The starting design was an antibody Fv that sat against a bacterial DUF4279 domain-containing protein, with both VH and VL reaching the target's strands and nearby loops. All structures and binding changes described here were computed by a model that evaluates predicted interfaces, and none was measured.

Target: MRPVPATTTFLNLDLEIRSPHQLSGLVRALAPGAFALHEEPHFACLELSSWPTCVEPALMDFVGLIHALPEGARAAWDGCTQRRFDIGIQAGPEPASCVFKVPDVVVRQLASVGAELAFTVYAPEVTAR

Starting design: VH: QVQLQESGPGLVKPSETLSLTCTVSGFSVSGADLHWVRQAPGKGLEWLGVITRSGDTTYNTPFTSRLTISVDTSKNQFSLKLSSVTAADTAVYYCARYLVHQLDHWGQGTLVTVSS VL: EIVLTQSPDFQSVTPKEKVTITCRASQSVSRVLHWYQQKPDQSPKLLIKHASRFMSGIPSRFSGSGSGTDFTLTINSLEAEDAATYYCQQAKSYPWTFGQGTKLEIK

The two are predicted to dock like this:
Amino acid sequence: MRPVPATTTFLNLDLEIRSPHQLSGLVRALAPGAFALHEEPHFACLELSSWPTCVEPALMDFVGLIHALPEGARAAWDGCTQRRFDIGIQAGPEPASCVFKVPDVVVRQLASVGAELAFTVYAPEVTAR
Amino acid sequence: QVQLQESGPGLVKPSETLSLTCTVSGFSVSGADLHWVRQAPGKGLEWLGVITRSGDTTYNTPFTSRLTISVDTSKNQFSLKLSSVTAADTAVYYCARYLVHQLDHWGQGTLVTVSS
Amino acid sequence: EIVLTQSPDFQSVTPKEKVTITCRASQSVSRVLHWYQQKPDQSPKLLIKHASRFMSGIPSRFSGSGSGTDFTLTINSLEAEDAATYYCQQAKSYPWTFGQGTKLEIK
């Protein structure tokens, strides 16, 4: 049986993109390194296929996919009105504080692709009594 | 702990409206997308629809004219209404929470029988 | 509508055996395919999301693979408690759809 997290834990990294233009070409160009969890003509939510366990490598891997985009797909990326990385975190009862580091080199890489950073922190589950 | 619990009449007459409520605890109905799924006796699972945390609804195609999903934030509940029911609507009805890209918690289900 | 076809519909199996269940989609669902376990008189339980990602608390004997249209759920060294009906489900596009189910029974 796989362990259930007892401590505050990094869950996932989602890329949310919005564009006035069709996103299907960009979504296909990010494959197979990333895949769309949800896809509409003008909105997509993607995750890395590797399922990283740490914030920093996850961000660098995703930015690397964007830097590797062919010219046309990179133009589609640059034309998005929203480019958001959302870090998902499950809060646990321990530890009293938890640090998730985004080093300056990673911050520069996010800026170089015009992406914003967001955090979604899920509250600890409470026992119903 | 996250819990979902379906409630409503177990017996509904044909042509009437099936009405169910899902009461949730351990999270706010405004903090997740909320789904209804049903299962006819001895059959597989059928997705009915969703209400998102922003209030948008999407219904499975056969139900678009008959199904309403709504939320009551003051009671921390969401509900299903299915009009003009027939015997084909007899099923166990489940409510479920969608969070972190998955249906992670389901209610225990409630059997609704459509019979005269 | 994306139709999911599971195989087999039913299988009687001996404990400790390896079991493979397949799910075939009528069109690509990328990796947005989930596997559920449902025991009699219980609600479905999510085992694997996005083709191969294990949920917390799920026994490691369960694994999933596939992408596009062809997916498998594998149970290595079946336990008696694994007797249940298994469903695949796609969440790539609305309406969400389930496979017809695969019932496993223990000899």

Residues are numbered sequentially along each chain; those marked VH or VL are the binder's, and the rest are the target's. In CDR-H3, VH Leu99 and VH Val100 leaned on Tyr122, with the valine also meeting Leu11, while VH His101 hydrogen-bonded to Asp14 and lay against Leu37. VL Arg31, VL Val32 and VL His50 gathered around Phe35, the latter two also touching Leu37. VL Arg53 rested on Trp51, VL Lys92 formed a salt bridge with Glu39, and the VH amino terminus ran beside Glu125 to Thr127.

Round 1 tried VH G26F, which left computed binding about the same. This CDR-H1 glycine had only grazed Val126, whereas the phenylalanine settled against it. Extra nonpolar contact with this target loop apparently counted for little, and the starting sequence remained the working design.

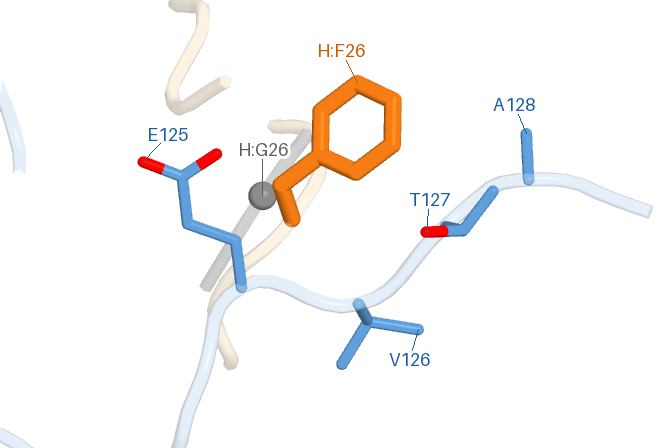
VH G26F near target Glu125 to Ala128, with the old binder laid onto the new pose, the old residue gray, the new one orange and the target's residues blue. Only one of the repeated predictions is pictured each time, with dashes for its possible hydrogen bonds; a bond that most other predictions lack is treated as absent in the text.

In round 2, VH H105F ranked worse and was dropped. The CDR-H3 histidine had brushed Glu125; the phenylalanine lay against Arg2 instead, and VL Tyr94 gained contact with His38. A nonpolar ring may be a poor match for these charged neighbors, though the contacts alone did not explain the decline.

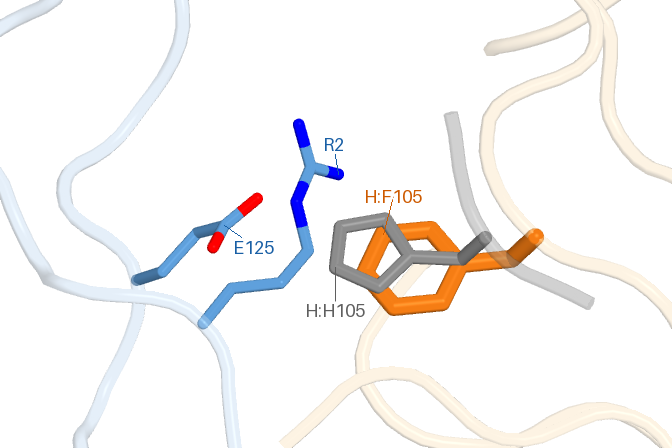
VH H105F with target Arg2 and Glu125.

VH H101F, in round 3, was predicted to diminish binding sharply. The histidine had hydrogen-bonded to Asp14 while fitting against both that residue and Leu37, but the variant could not be placed reliably. Phenylalanine is larger and has no ring nitrogen to offer a carboxylate, so both shape and chemistry may have suffered. The histidine stayed.

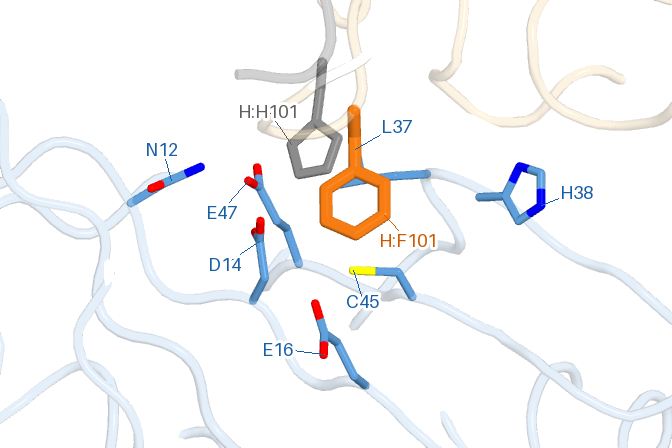
VH H101F among target residues including Asn12, Asp14, Leu37 and Glu47.

Round 4 introduced VL S52N, which was predicted to be tolerated, with no gain. Serine and asparagine alike only skimmed Trp51 from CDR-L2. Exchanging one small polar group for another at the fringe of the interface changed little, and the edit was not kept.

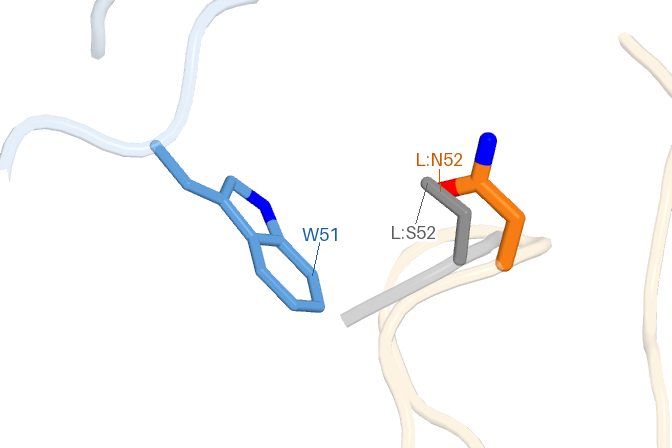
VL S52N beside target Trp51.

With VL S30V in round 5, computed binding went down. The CDR-L1 serine had made only glancing contact with Phe35, yet the valine variant had no dependable predicted arrangement. Branching or loss of the hydroxyl could have been responsible, and the working design retained serine.

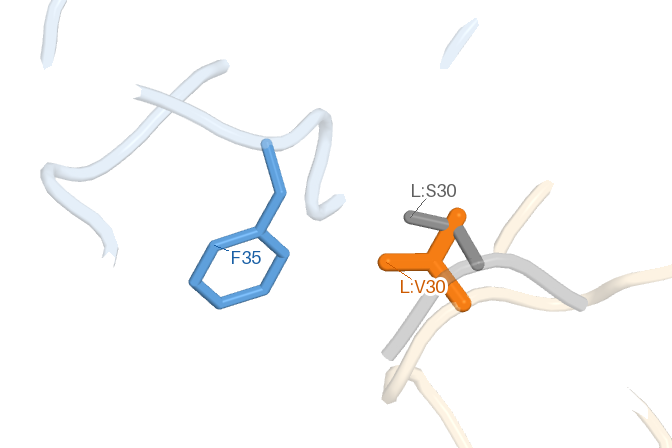
VL S30V beside target Phe35.

VL R53K ranked about level with the working design in round 6 and was set aside. Both side chains lay against Trp51 from CDR-L2. Each has a long aliphatic stem and a positive tip, features that suit an aromatic face and plausibly made them interchangeable.

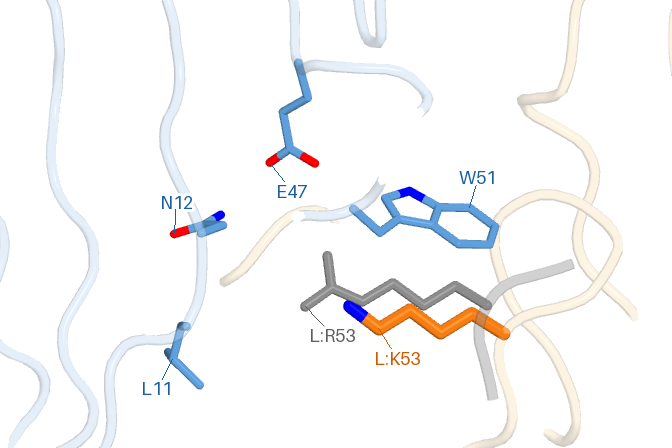
VL R53K with target Leu11, Asn12, Glu47 and Trp51.

Round 7 tested VL S56I, which the calculation disfavored. This CDR-L2 serine had scarcely reached Pro3, and with isoleucine the model could not settle on a trustworthy complex. So light a contact offered no clear explanation, and the serine remained.

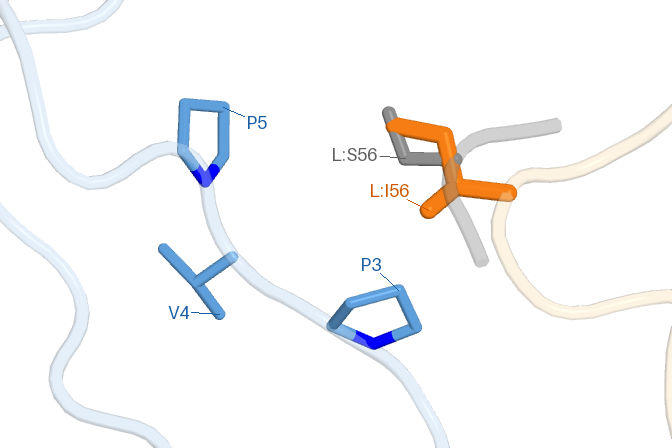
VL S56I near target Pro3, Val4 and Pro5.

In round 8, VH H101Y ranked far worse and was discarded. No reliable placement emerged to show what became of the histidine's contacts with Asp14 and Leu37. Tyrosine can form hydrogen bonds, but its hydroxyl sits much farther out than histidine's nitrogens. Together with the phenylalanine result, this suggested a need for a compact ring with polar atoms at just the reach of Asp14.

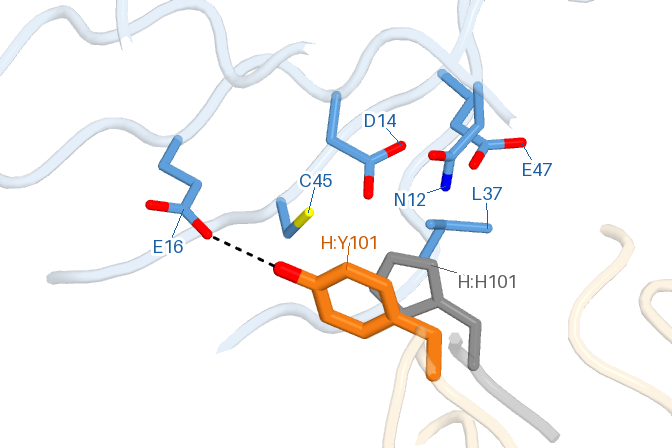
VH H101Y among target residues including Asn12, Asp14, Leu37 and Glu47.

VL V32L, the edit of round 9, was predicted to be severely damaging. The CDR-L1 valine had nestled against Phe35 and Leu37, whereas leucine left the binding geometry uncertain. Both residues are hydrophobic, so the likelier problem was a longer side chain in a space already filled. Valine was retained.

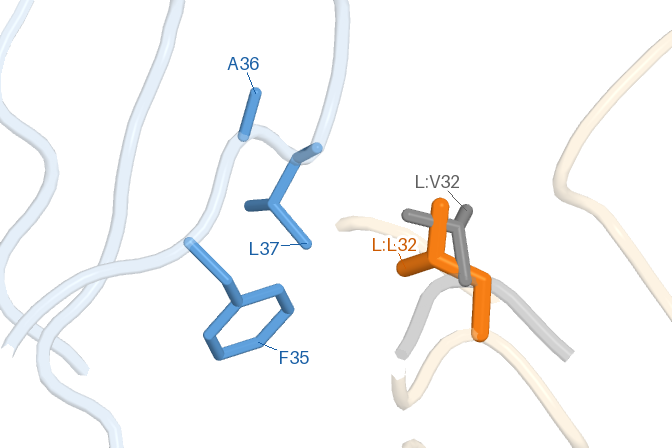
VL V32L with target Phe35, Ala36 and Leu37.

Round 10 brought VL K92F, and computed binding rose greatly. The CDR-L3 lysine had paired with Glu39, while the phenylalanine spread across Ala36, Leu37, His38 and Glu39. Elsewhere, VL Ser30 gained a hydrogen bond to the Ala36 backbone and VL Val32 lost contact with Phe35. Covering this stretch of strand probably outweighed the salt bridge, since charged groups must give up favorable interactions with water in order to pair. The variant became the working design.

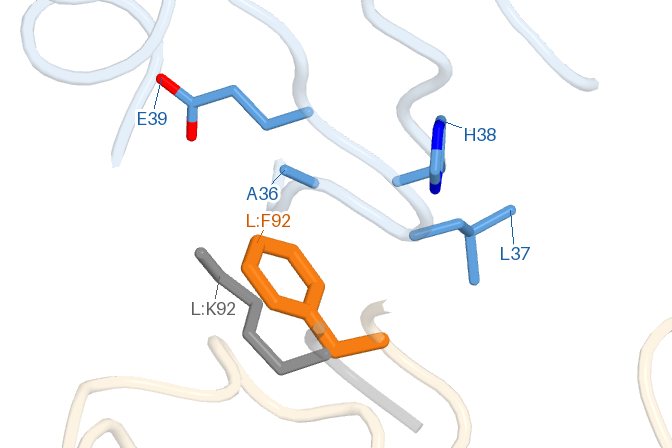
VL K92F with target Ala36, Leu37, His38 and Glu39.

On that background, VL S30Y was strongly disfavored in round 11 and was not adopted. The serine now had its hydrogen bond to Ala36 to lose, and the tyrosine variant yielded no credible complex. As valine had also fared badly before that bond appeared, limited room seemed a reasonable explanation for both.

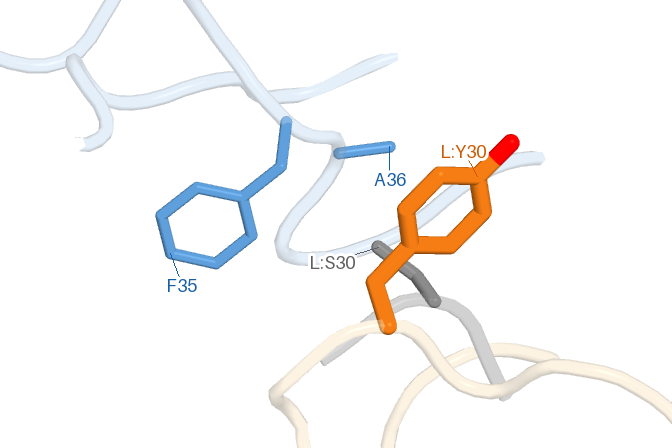
VL S30Y beside target Phe35 and Ala36.

Round 12 tried VH L99F, which was predicted to boost binding. Like the leucine, the phenylalanine rested on Tyr122, and VL Val32 regained its contact with Phe35. A broad, flat ring may complement tyrosine better than a branched aliphatic group does, although the restored VL contact could also have contributed. The edit joined VL K92F in the working design.

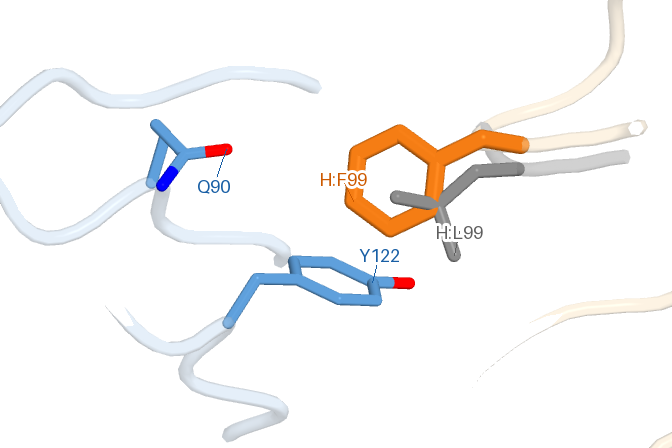
VH L99F with target Gln90 and Tyr122.

VL R53W lowered computed binding in round 13, so the arginine stayed. Tryptophan still met Trp51, just as arginine had. Given that lysine was tolerated earlier, the site seemed to prefer a flexible, positively charged partner to a second bulky ring.

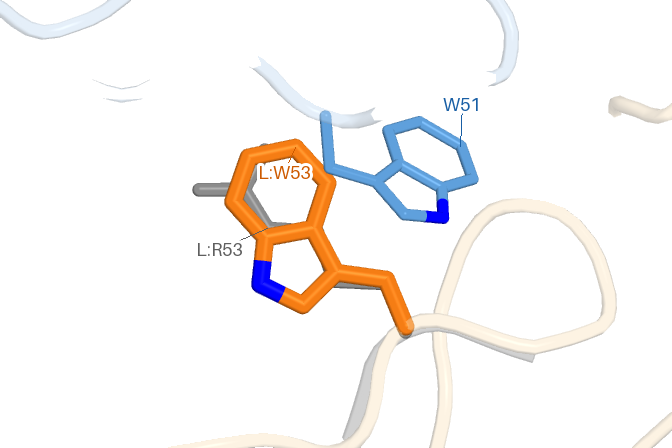
VL R53W beside target Trp51.

In round 14, VH H105D ranked worse and was rejected. The histidine had no persistent target contact at this stage, while aspartate formed a salt bridge with Arg2. Both replacements tried here had thus reached Arg2 and lost ground. The contacts did not account for this, though histidine might help support the base of CDR-H3.

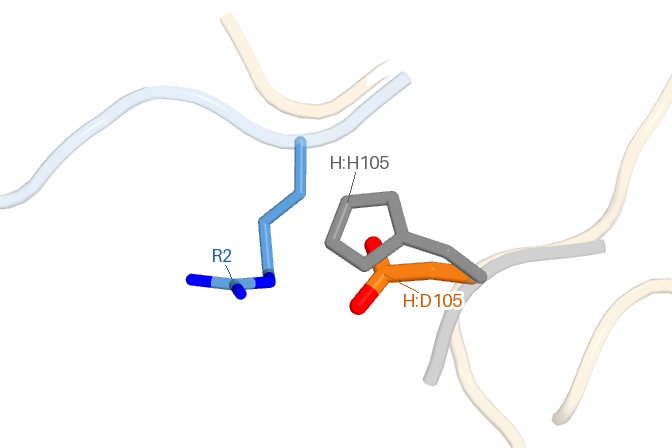
VH H105D beside target Arg2.

Round 15 tested VL M55E, with essentially no change in predicted binding. Neither methionine nor glutamate engaged the target consistently from this CDR-L2 position, which probably explains why a new charge mattered so little. The working design kept methionine.

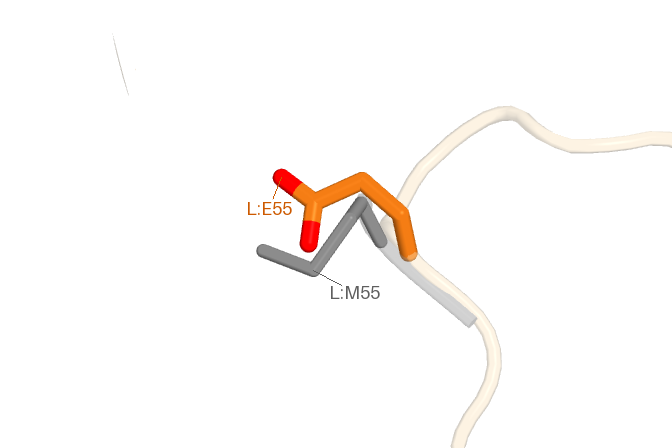
VL M55E, with no target residue near enough to be drawn.

VL A91L, in round 16, was predicted to be advantageous and was carried forward. Alanine and leucine both made only faint contact with Leu37, so direct contacts did not explain the gain. The larger side chain might have filled space within the antibody and steadied CDR-L3 next to VL Phe92.

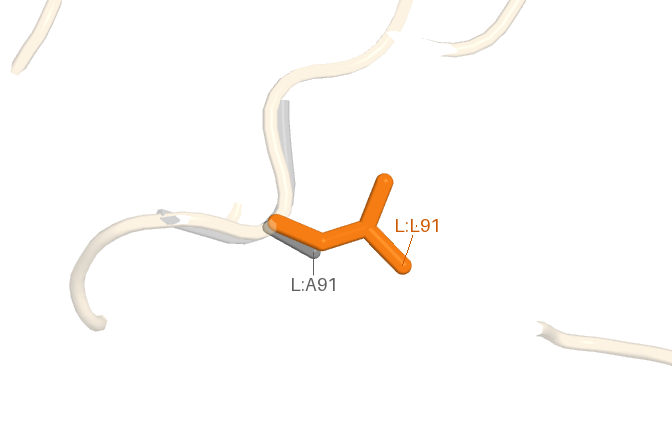
VL A91L, with no target residue near enough to be drawn.

Round 17 introduced VL F92Y, which ranked about the same. Phenylalanine had covered Ala36 through Glu39; tyrosine still lay on Ala36 and Leu37 but exchanged the remaining packing for a hydrogen bond to Glu39. The trade appeared even, suggesting that the shared aromatic ring mattered most. Phenylalanine stayed.

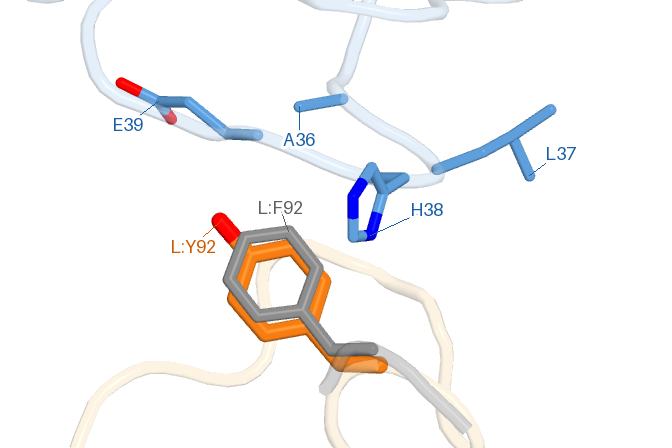
VL F92Y with target Ala36, Leu37, His38 and Glu39.

The best design overall combined VH L99F, VL A91L and VL K92F. It ranked far better than the start, and its interface was predicted with confidence.

Final design: VH: QVQLQESGPGLVKPSETLSLTCTVSGFSVSGADLHWVRQAPGKGLEWLGVITRSGDTTYNTPFTSRLTISVDTSKNQFSLKLSSVTAADTAVYYCARYFVHQLDHWGQGTLVTVSS VL: EIVLTQSPDFQSVTPKEKVTITCRASQSVSRVLHWYQQKPDQSPKLLIKHASRFMSGIPSRFSGSGSGTDFTLTINSLEAEDAATYYCQQLFSYPWTFGQGTKLEIK

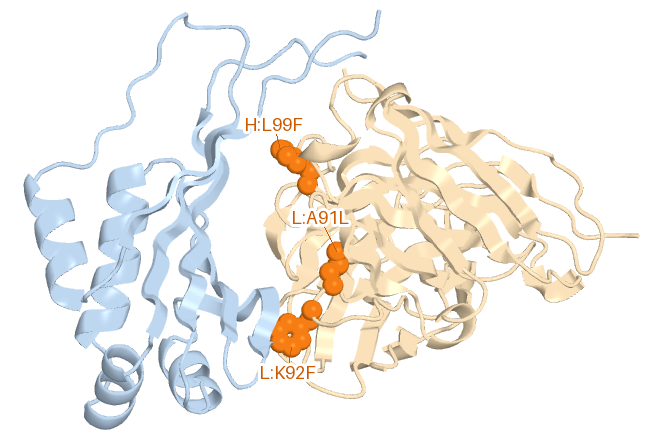
The whole final complex, with the target pale blue, the binder pale orange and the side chains that differ from the start as orange spheres.

For this target, the predictions favored close coverage of the strand from Phe35 to Glu39. That meant an aromatic ring at VL 92, a compact valine at VL 32 and a small serine at VL 30 bonding to the Ala36 backbone, with leucine preferred to alanine at VL 91. In CDR-H3, they favored phenylalanine at VH 99 against Tyr122 and histidine at VH 101, which in the final model hydrogen-bonded to Asn12, Asp14 and Glu47. Trp51 was best served by a long, positive side chain at VL 53.

The calculation argued against larger rings at VH 101, extra bulk at VL 30 or VL 32, tryptophan at VL 53, isoleucine at VL 56, and phenylalanine or aspartate at VH 105. A new contact or salt bridge was no guarantee of better predicted binding; the favored designs added nonpolar surface where there seemed to be room and preserved the closely fitted residues around it.